Tuning an Antibody Against an ArsR Family Regulator

The target is a DNA-binding transcriptional regulator of the ArsR family.

Target sequence: MASTFAVLADPHRREILDVLRAGERPVNDLVDWLALTQPAVSKHLRVLREAGLVEVRRDAQRRLYRLRAEPLAEVDAWLAPYRRMWERSLDALEERLDGMDG

Starting antibody Fv, with heavy (HC) and light (LC) chains each numbered sequentially: VH: QVQLQQSDAELVKPGASVKISCKASGYTFTSNRMHWVKQKPEQGLEWIGYIDLNSGSTKYNEKFKGKATLTADKSSSTAYMQLNSLTSEDSAVYFCKMGKNDYWGQGTTLTVSS VL: DIVMTQSQKFMSTSLGNRVSVTCKASQNIGTLVAWFQQKPGQSPKTLIYSASTRASGVPDRFTGSGSGTDFTLTINNVQSEDLAEYFCQQGVEDTPTFGGGTKLEIK

Predicted starting complex, target first:
Amino acid sequence: MASTFAVLADPHRREILDVLRAGERPVNDLVDWLALTQPAVSKHLRVLREAGLVEVRRDAQRRLYRLRAEPLAEVDAWLAPYRRMWERSLDALEERLDGMDG
Amino acid sequence: QVQLQQSDAELVKPGASVKISCKASGYTFTSNRMHWVKQKPEQGLEWIGYIDLNSGSTKYNEKFKGKATLTADKSSSTAYMQLNSLTSEDSAVYFCKMGKNDYWGQGTTLTVSS
Amino acid sequence: DIVMTQSQKFMSTSLGNRVSVTCKASQNIGTLVAWFQQKPGQSPKTLIYSASTRASGVPDRFTGSGSGTDFTLTINNVQSEDLAEYFCQQGVEDTPTFGGGTKLEIK
Repeated sequence: MASTFAVLADPHRREILDVLRAGERPVNDLVDWLALTQPAVSKHLRVLREAGLVEVRRDAQRRLYRLRAEPLAEVDAWLAPYRRMWERSLDALEERLDGMDG
Repeated sequence: QVQLQQSDAELVKPGASVKISCKASGYTFTSNRMHWVKQKPEQGLEWIGYIDLNSGSTKYNEKFKGKATLTADKSSSTAYMQLNSLTSEDSAVYFCKMGKNDYWGQGTTLTVSS
Repeated sequence: DIVMTQSQKFMSTSLGNRVSVTCKASQNIGTLVAWFQQKPGQSPKTLIYSASTRASGVPDRFTGSGSGTDFTLTINNVQSEDLAEYFCQQGVEDTPTFGGGTKLEIK
């Protein structure tokens, strides 16, 4: 099973997730936006589904894909200490700027 | 290089109908959806709708329902847009395009003159 | 509908300069924006999609940036052939909408 980080490294897979963030969609909507072939999009969707980042449901004769955000919590947790480092650096800069005397 | 060939410019009278064609040729396209866009100098670009060249399914901008009718001939990879009840407001350049972010046709100028 | 606003209708610059064309969406659209170039008398050509992905054959001097509601197309080292109108488009809704366009003049 590929890690969430490995799956997200591909820019097309990130683009697919961005499209699905706006709502569930059939494959043809993704092909229409991404300028990729349908087999290429379907292959990316399989990788995303196996990683738990998308799910599929049937709607009559169509398959609708939707974003599953749970695995993204792993990425968010990994980023948290780095985000706090960045925030401390911005706070330190802000204090220097606010401490300037007239 | 453009792979979408649109029909020639049209000059028509108010109240008439016109049918504009767009033929896709020369290679495998990434999308099966042929989109249509209207361009007027003062209005910019407006999306009309699409037709899926494989299934024939369509989607229309509400503004153009009743004005535009999209059809396709899958065997020739040609999409058609019929515009009905023409008025001077329909005078514009009309583009076909494959997919939302792919190739554009060369445009077909429609002039509706009284 | 999502309204795409290009507040500058006209811009003028000189060869070699850097110019930025902006586009604002009426709601958060993530990175689902595309940029098109239309040279005088020609059909539009896709420059950028998904905010920052250059279409095939587009020079490196064209870059896109932004997410959410504020998007920028930057043209570095402006060339004479960049005389064109530039449009943004949102890709979130089934009905795409376009910005009003920005005409770039080169002195």

All structures and binding effects here are computed predictions, not experimental measurements.

1. HC R33 forms salt bridges with target D29 and D32, while HC K100 and N101 pack against target W33. What follows from HC R33Y+K100V+N101L? Prediction: the combination is tolerated, scoring about level, and the starting design remains the parent. Y33 hydrogen-bonds to D29, V100 keeps lysine's backbone bond to D32, and L101 shifts to target A35. New contacts may offset the lost salt bridges.

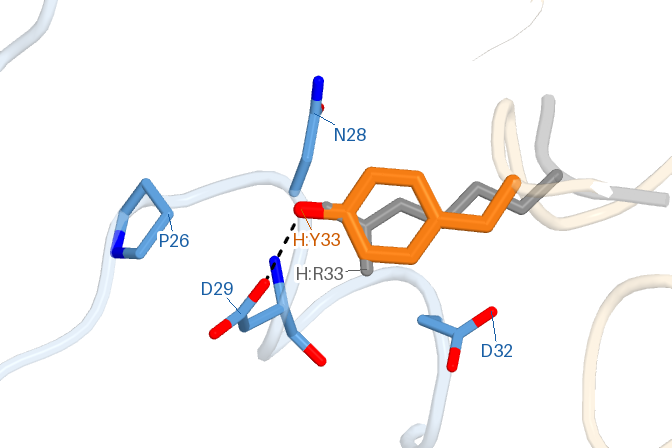
HC R33Y near target N28, D29 and D32, with the old side chain gray, the new one orange and target residues blue. Dashes in these pictures mark polar contacts in a single prediction; the text follows the consensus of the predictions, so the two can differ.

2. HC K100 and N101 in CDR-H3 bond to the target backbone, and LC G91 grazes target W33. How does HC K100F+N101V with LC G91D fare? Prediction: it scores far below the parent and is dropped. No reliable pose emerges, so crowding or added charge beside W33 are only possible explanations.

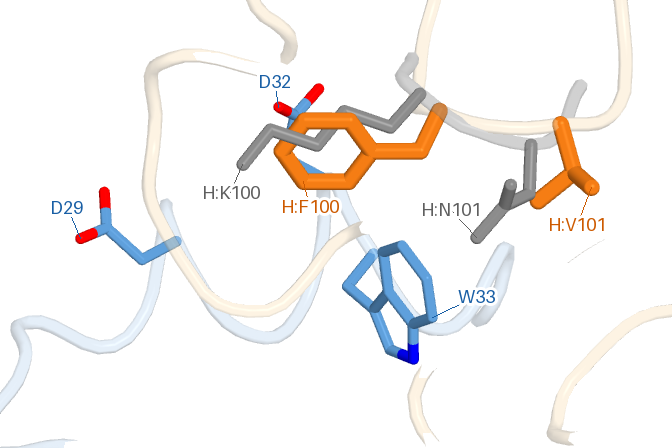
HC K100F+N101V overlaid on the parent's pose, beside target D29, D32 and W33.

3. HC R33 pairs with target D29 and D32, HC D52 brushes target N28, and LC T31 skims target D18 and R21. What about HC R33Y+D52E with LC T31V? Prediction: the set is very damaging and is discarded, its binding mode uncertain. R33Y was tolerated earlier, which suggests that its companions matter.

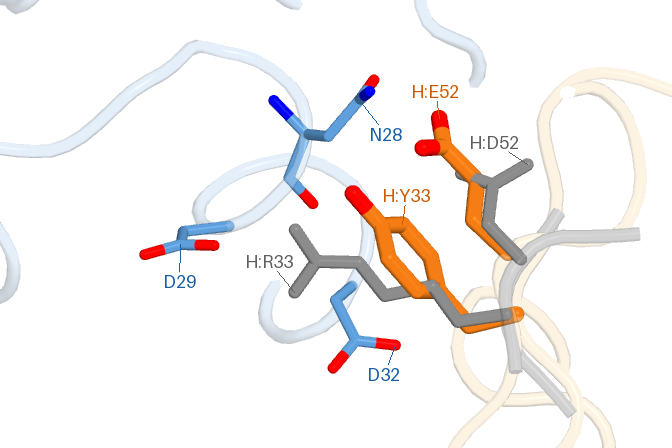
HC R33Y+D52E overlaid on the parent's pose, near target N28, D29 and D32.

4. HC D52 and LC G91 make only glancing contact, with target N28 and W33 respectively. What happens with HC D52W and LC G91E? Prediction: the variant falls far below the parent, which stays. It has no dependable pose. Both acidic replacements of G91 accompany large losses, hinting at little room for bulk or charge, though neither is tested alone.

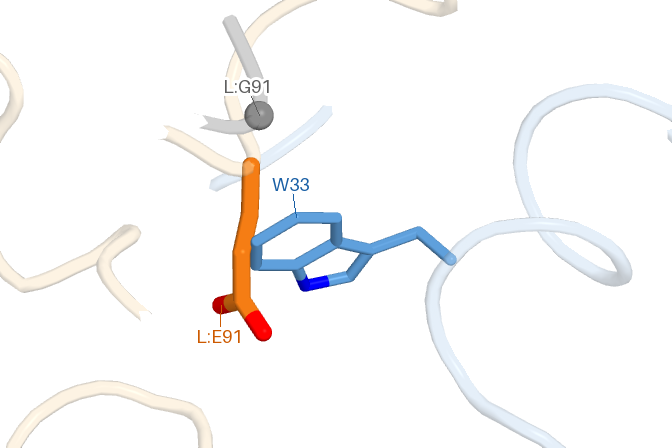
LC G91E overlaid on the parent's pose, beside target W33.

5. HC R33 complements the target's D29 and D32, whereas HC D102 has no steady partner. What does HC R33M+D102G do? Prediction: this variant binds worse and is set aside. Its placement is uncertain, but methionine offers those aspartates neither arginine's charge nor tyrosine's hydroxyl, which could contribute.

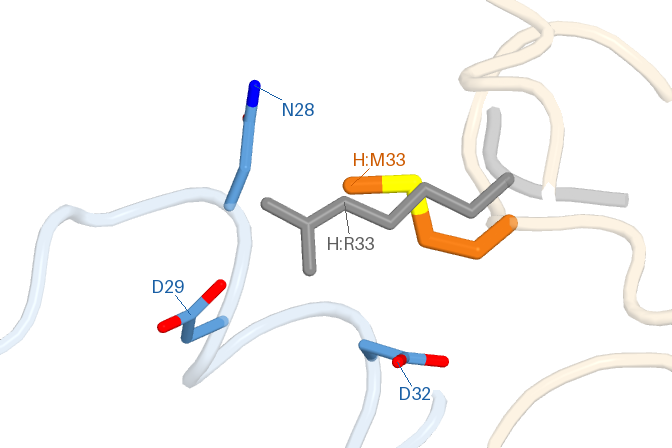
HC R33M near target N28, D29 and D32.

6. HC D102 makes no lasting contact, and LC T31 in CDR-L1 only skims target D18 and R21. How does HC D102R with LC T31I compare? Prediction: the modelled interface improves, and this becomes the parent. R102 bonds to the backbone of target V31 and L36 and packs on A35, while I31 rests against D18. The added contacts, or removing an acid near an acidic target surface, could explain the gain.

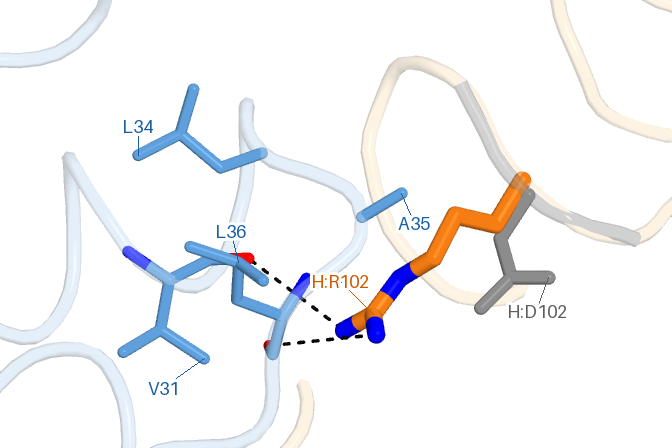
HC D102R with target V31, L34, A35 and L36.

7. LC V33 and T53 lightly touch target W33 and E15, respectively. What is the effect of LC V33Y+T53S? Prediction: it is damaging, so the parent stands. Neither new residue gains a contact, and HC R33, K100 and R102 each lose some hold on the target. The bulky tyrosine may displace neighbouring loops.

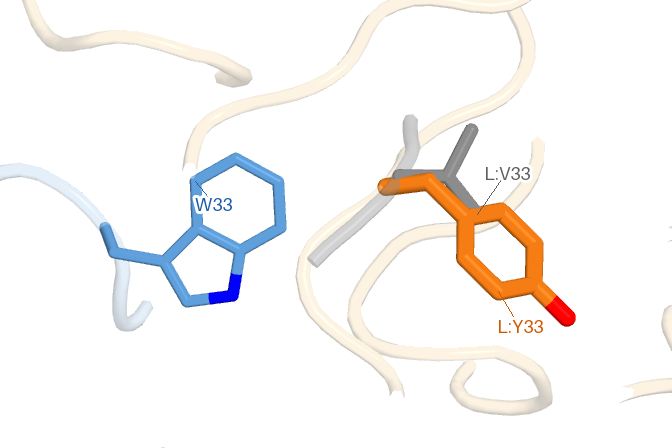
LC V33Y near target W33.

8. HC N54 has no steady contact, HC R102 holds the target backbone near A35, and LC V33 grazes target W33. Where does HC N54K+R102S with LC V33L land? Prediction: about level with the parent, which is kept. K54 and S102 find no partner, and L33 remains peripheral. Arginine's contacts therefore look dispensable here.

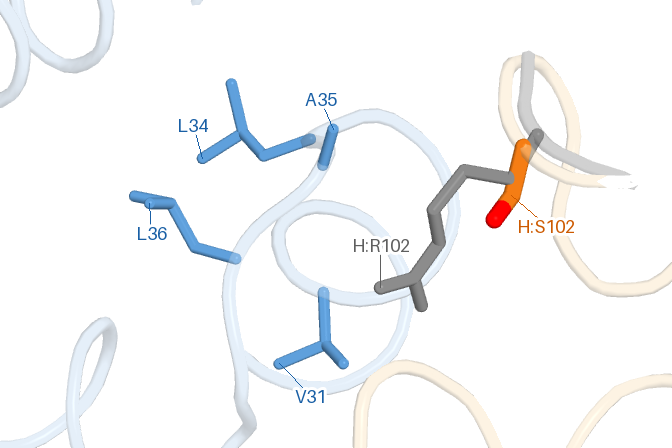
HC R102S with target V31, L34, A35 and L36.

9. HC G99 brushes target D32, and HC N101 bonds to target W33's backbone and packs against that residue. What comes of HC G99L+N101D? Prediction: the variant binds far worse, lacks a settled pose and is dropped. Leucine may crowd the loop, and aspartate cannot donate a side-chain hydrogen bond to a backbone carbonyl as asparagine can.

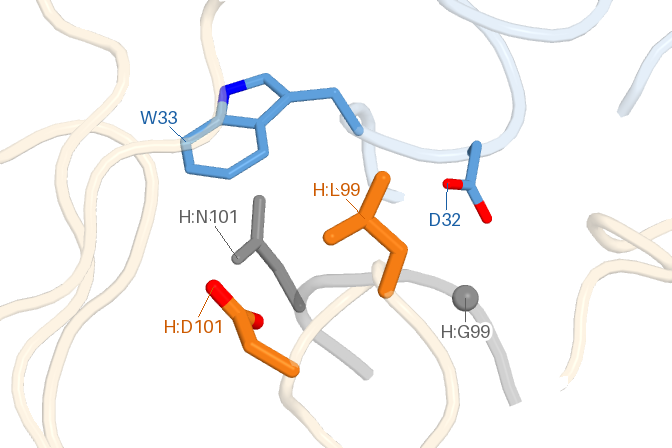
HC G99L+N101D beside target D32 and W33.

10. HC R33 pairs with target D29 and D32, and HC R102 reaches the backbone of target V31 and L36. How does HC R33H+R102E score? Prediction: far below the parent, which is retained. No trustworthy pose is found. Trading both arginines for a mostly neutral histidine and an acid plausibly suits this acidic surface poorly.

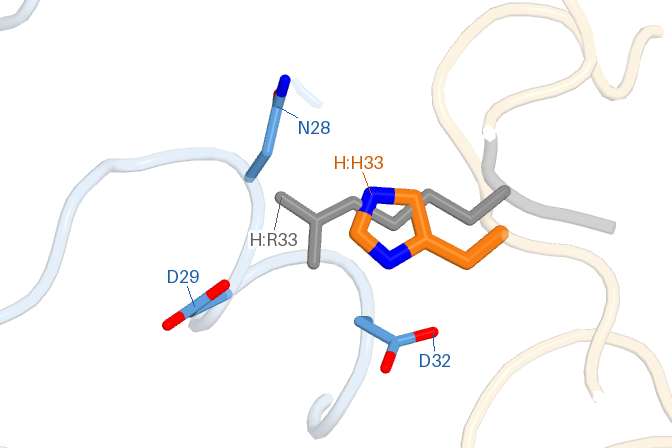
HC R33H near target N28, D29 and D32.

11. HC K100 bonds backbone to backbone with target D32 and packs on D32 and W33. LC G30 has no steady contact, and LC V33 grazes W33. What about HC K100Q with LC G30D+V33L? Prediction: the set is strongly advantageous and becomes the parent. Q100 keeps the backbone bond and adds a hydrogen bond to D32, while D30 forms a salt bridge with target R21 and packs on A22. These polar matches probably matter more than L33, which gains no contact, but none is isolated.

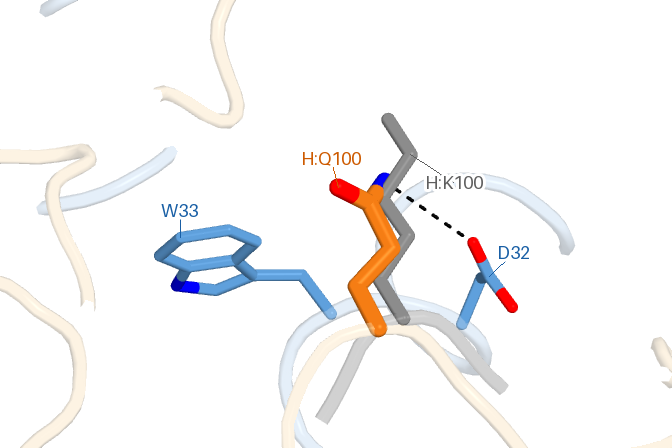
HC K100Q with target D32 and W33.

12. LC S50 in CDR-L2 hydrogen-bonds to target W33, while LC D94 lies near the like-charged target D29. What does LC S50R+D94W bring? Prediction: the modelled interface deteriorates sharply, and the parent stays. R50 gains a salt bridge with target E15 and bonds to W33's backbone, W94 barely reaches target R62, and HC H35 stops packing on target D32. These contacts do not readily explain so large a loss.

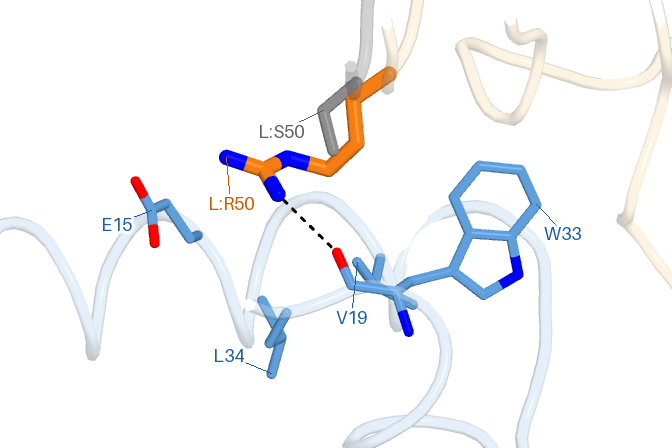
LC S50R among target E15, V19, W33 and L34.

13. HC N32 skims target V31 and Q38, HC Q100 engages target D32 and W33, and HC R102 now contacts target L34 and A35. How does HC N32Y+Q100G+R102S fare? Prediction: it scores far below the parent and is discarded. Y32 packs on V31, but G100 keeps only its backbone bond, S102 disengages, and HC N101 loses its W33 packing. Since R102S was tolerated before, weaker support around D32 and W33 is a likelier cause.

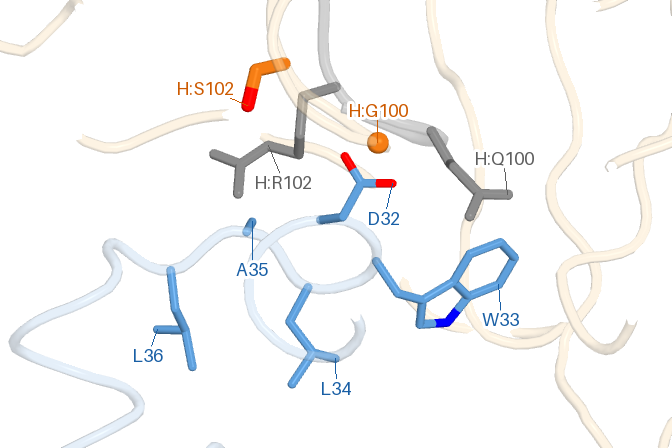
HC Q100G+R102S with target D32, W33, L34, A35 and L36.

14. HC N101, HC R102 and LC I31 pack against target W33, A35 and D18, respectively. What follows from HC N101S+R102Y with LC I31G? Prediction: the combination is highly damaging and is not kept. Y102 bonds to the backbone of target V31, L34 and L36, yet S101 no longer packs on W33, and G31 leaves D18. That lost packing may outweigh the added bonds.

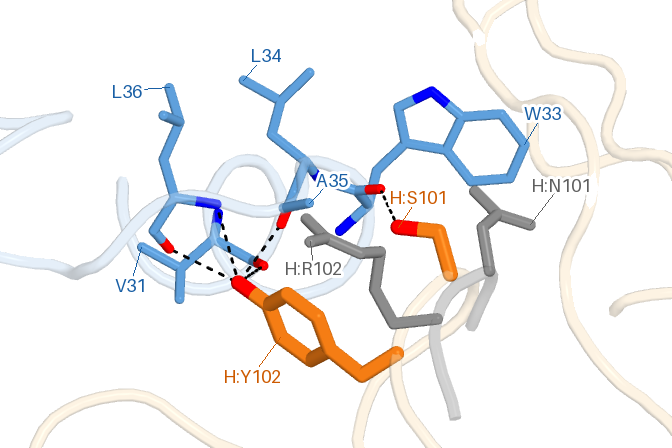
HC N101S+R102Y with target V31, W33, L34, A35 and L36.

15. LC T53 barely reaches target E15, and LC V92 in CDR-L3 bonds through its backbone to target R25. What does LC T53I+V92L do? Prediction: the variant binds better and becomes the parent. I53 packs against E15, while L92 preserves the R25 bond. Isoleucine covering glutamate's carbon chain is a plausible reason, though leucine may contribute.

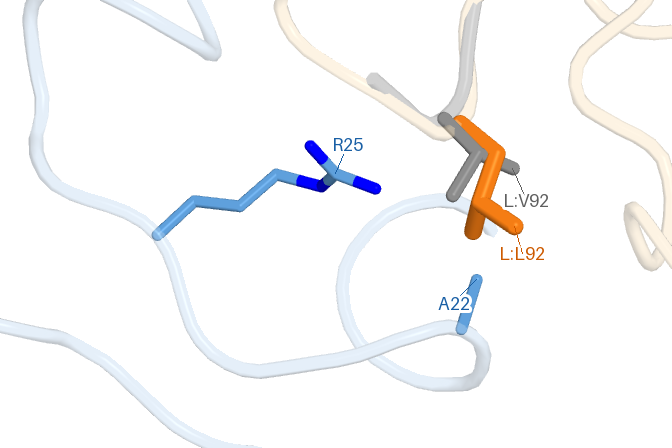
LC V92L near target A22 and R25.

Variant 15 is the best design overall and is predicted to bind far better than the start. It carries HC K100Q+D102R and LC G30D+T31I+V33L+T53I+V92L.

Final sequence: VH: QVQLQQSDAELVKPGASVKISCKASGYTFTSNRMHWVKQKPEQGLEWIGYIDLNSGSTKYNEKFKGKATLTADKSSSTAYMQLNSLTSEDSAVYFCKMGQNRYWGQGTTLTVSS VL: DIVMTQSQKFMSTSLGNRVSVTCKASQNIDILLAWFQQKPGQSPKTLIYSASIRASGVPDRFTGSGSGTDFTLTINNVQSEDLAEYFCQQGLEDTPTFGGGTKLEIK

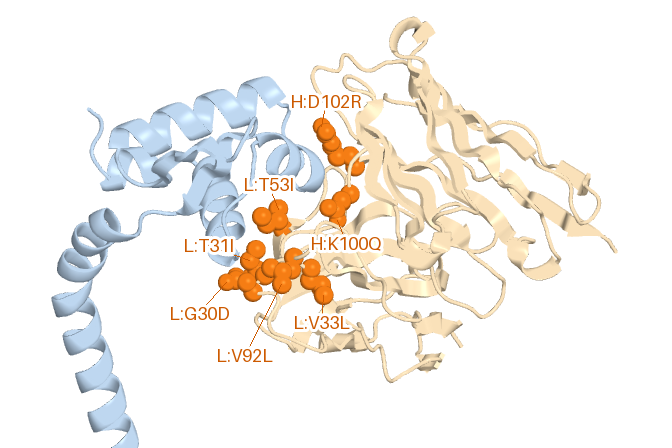
The final complex, with the target pale blue, the binder pale orange and side chains that differ from the start as orange spheres.

The predictions favor a binder centred on target D29, D32 and W33. The aspartates suit hydrogen-bond donors: arginine at HC 33, histidine at HC 35 and glutamine at HC 100. W33 suits packing from HC Q100, HC N101 and LC L32, with a hydrogen bond from the small LC S50. At the edges, the favored designs place an acid at LC 30 against target R21, isoleucines at LC 31 and 53 against target D18 and E15, and the backbone of LC 92 against target R25. HC 102 appears to accept arginine or serine.

The predictions disfavor combinations that put acids at LC 91 or HC 101 and 102, enlarge HC G99, HC D52 or LC S50, or remove packing around target W33. Because every variant combines mutations, these preferences for single positions remain inferences.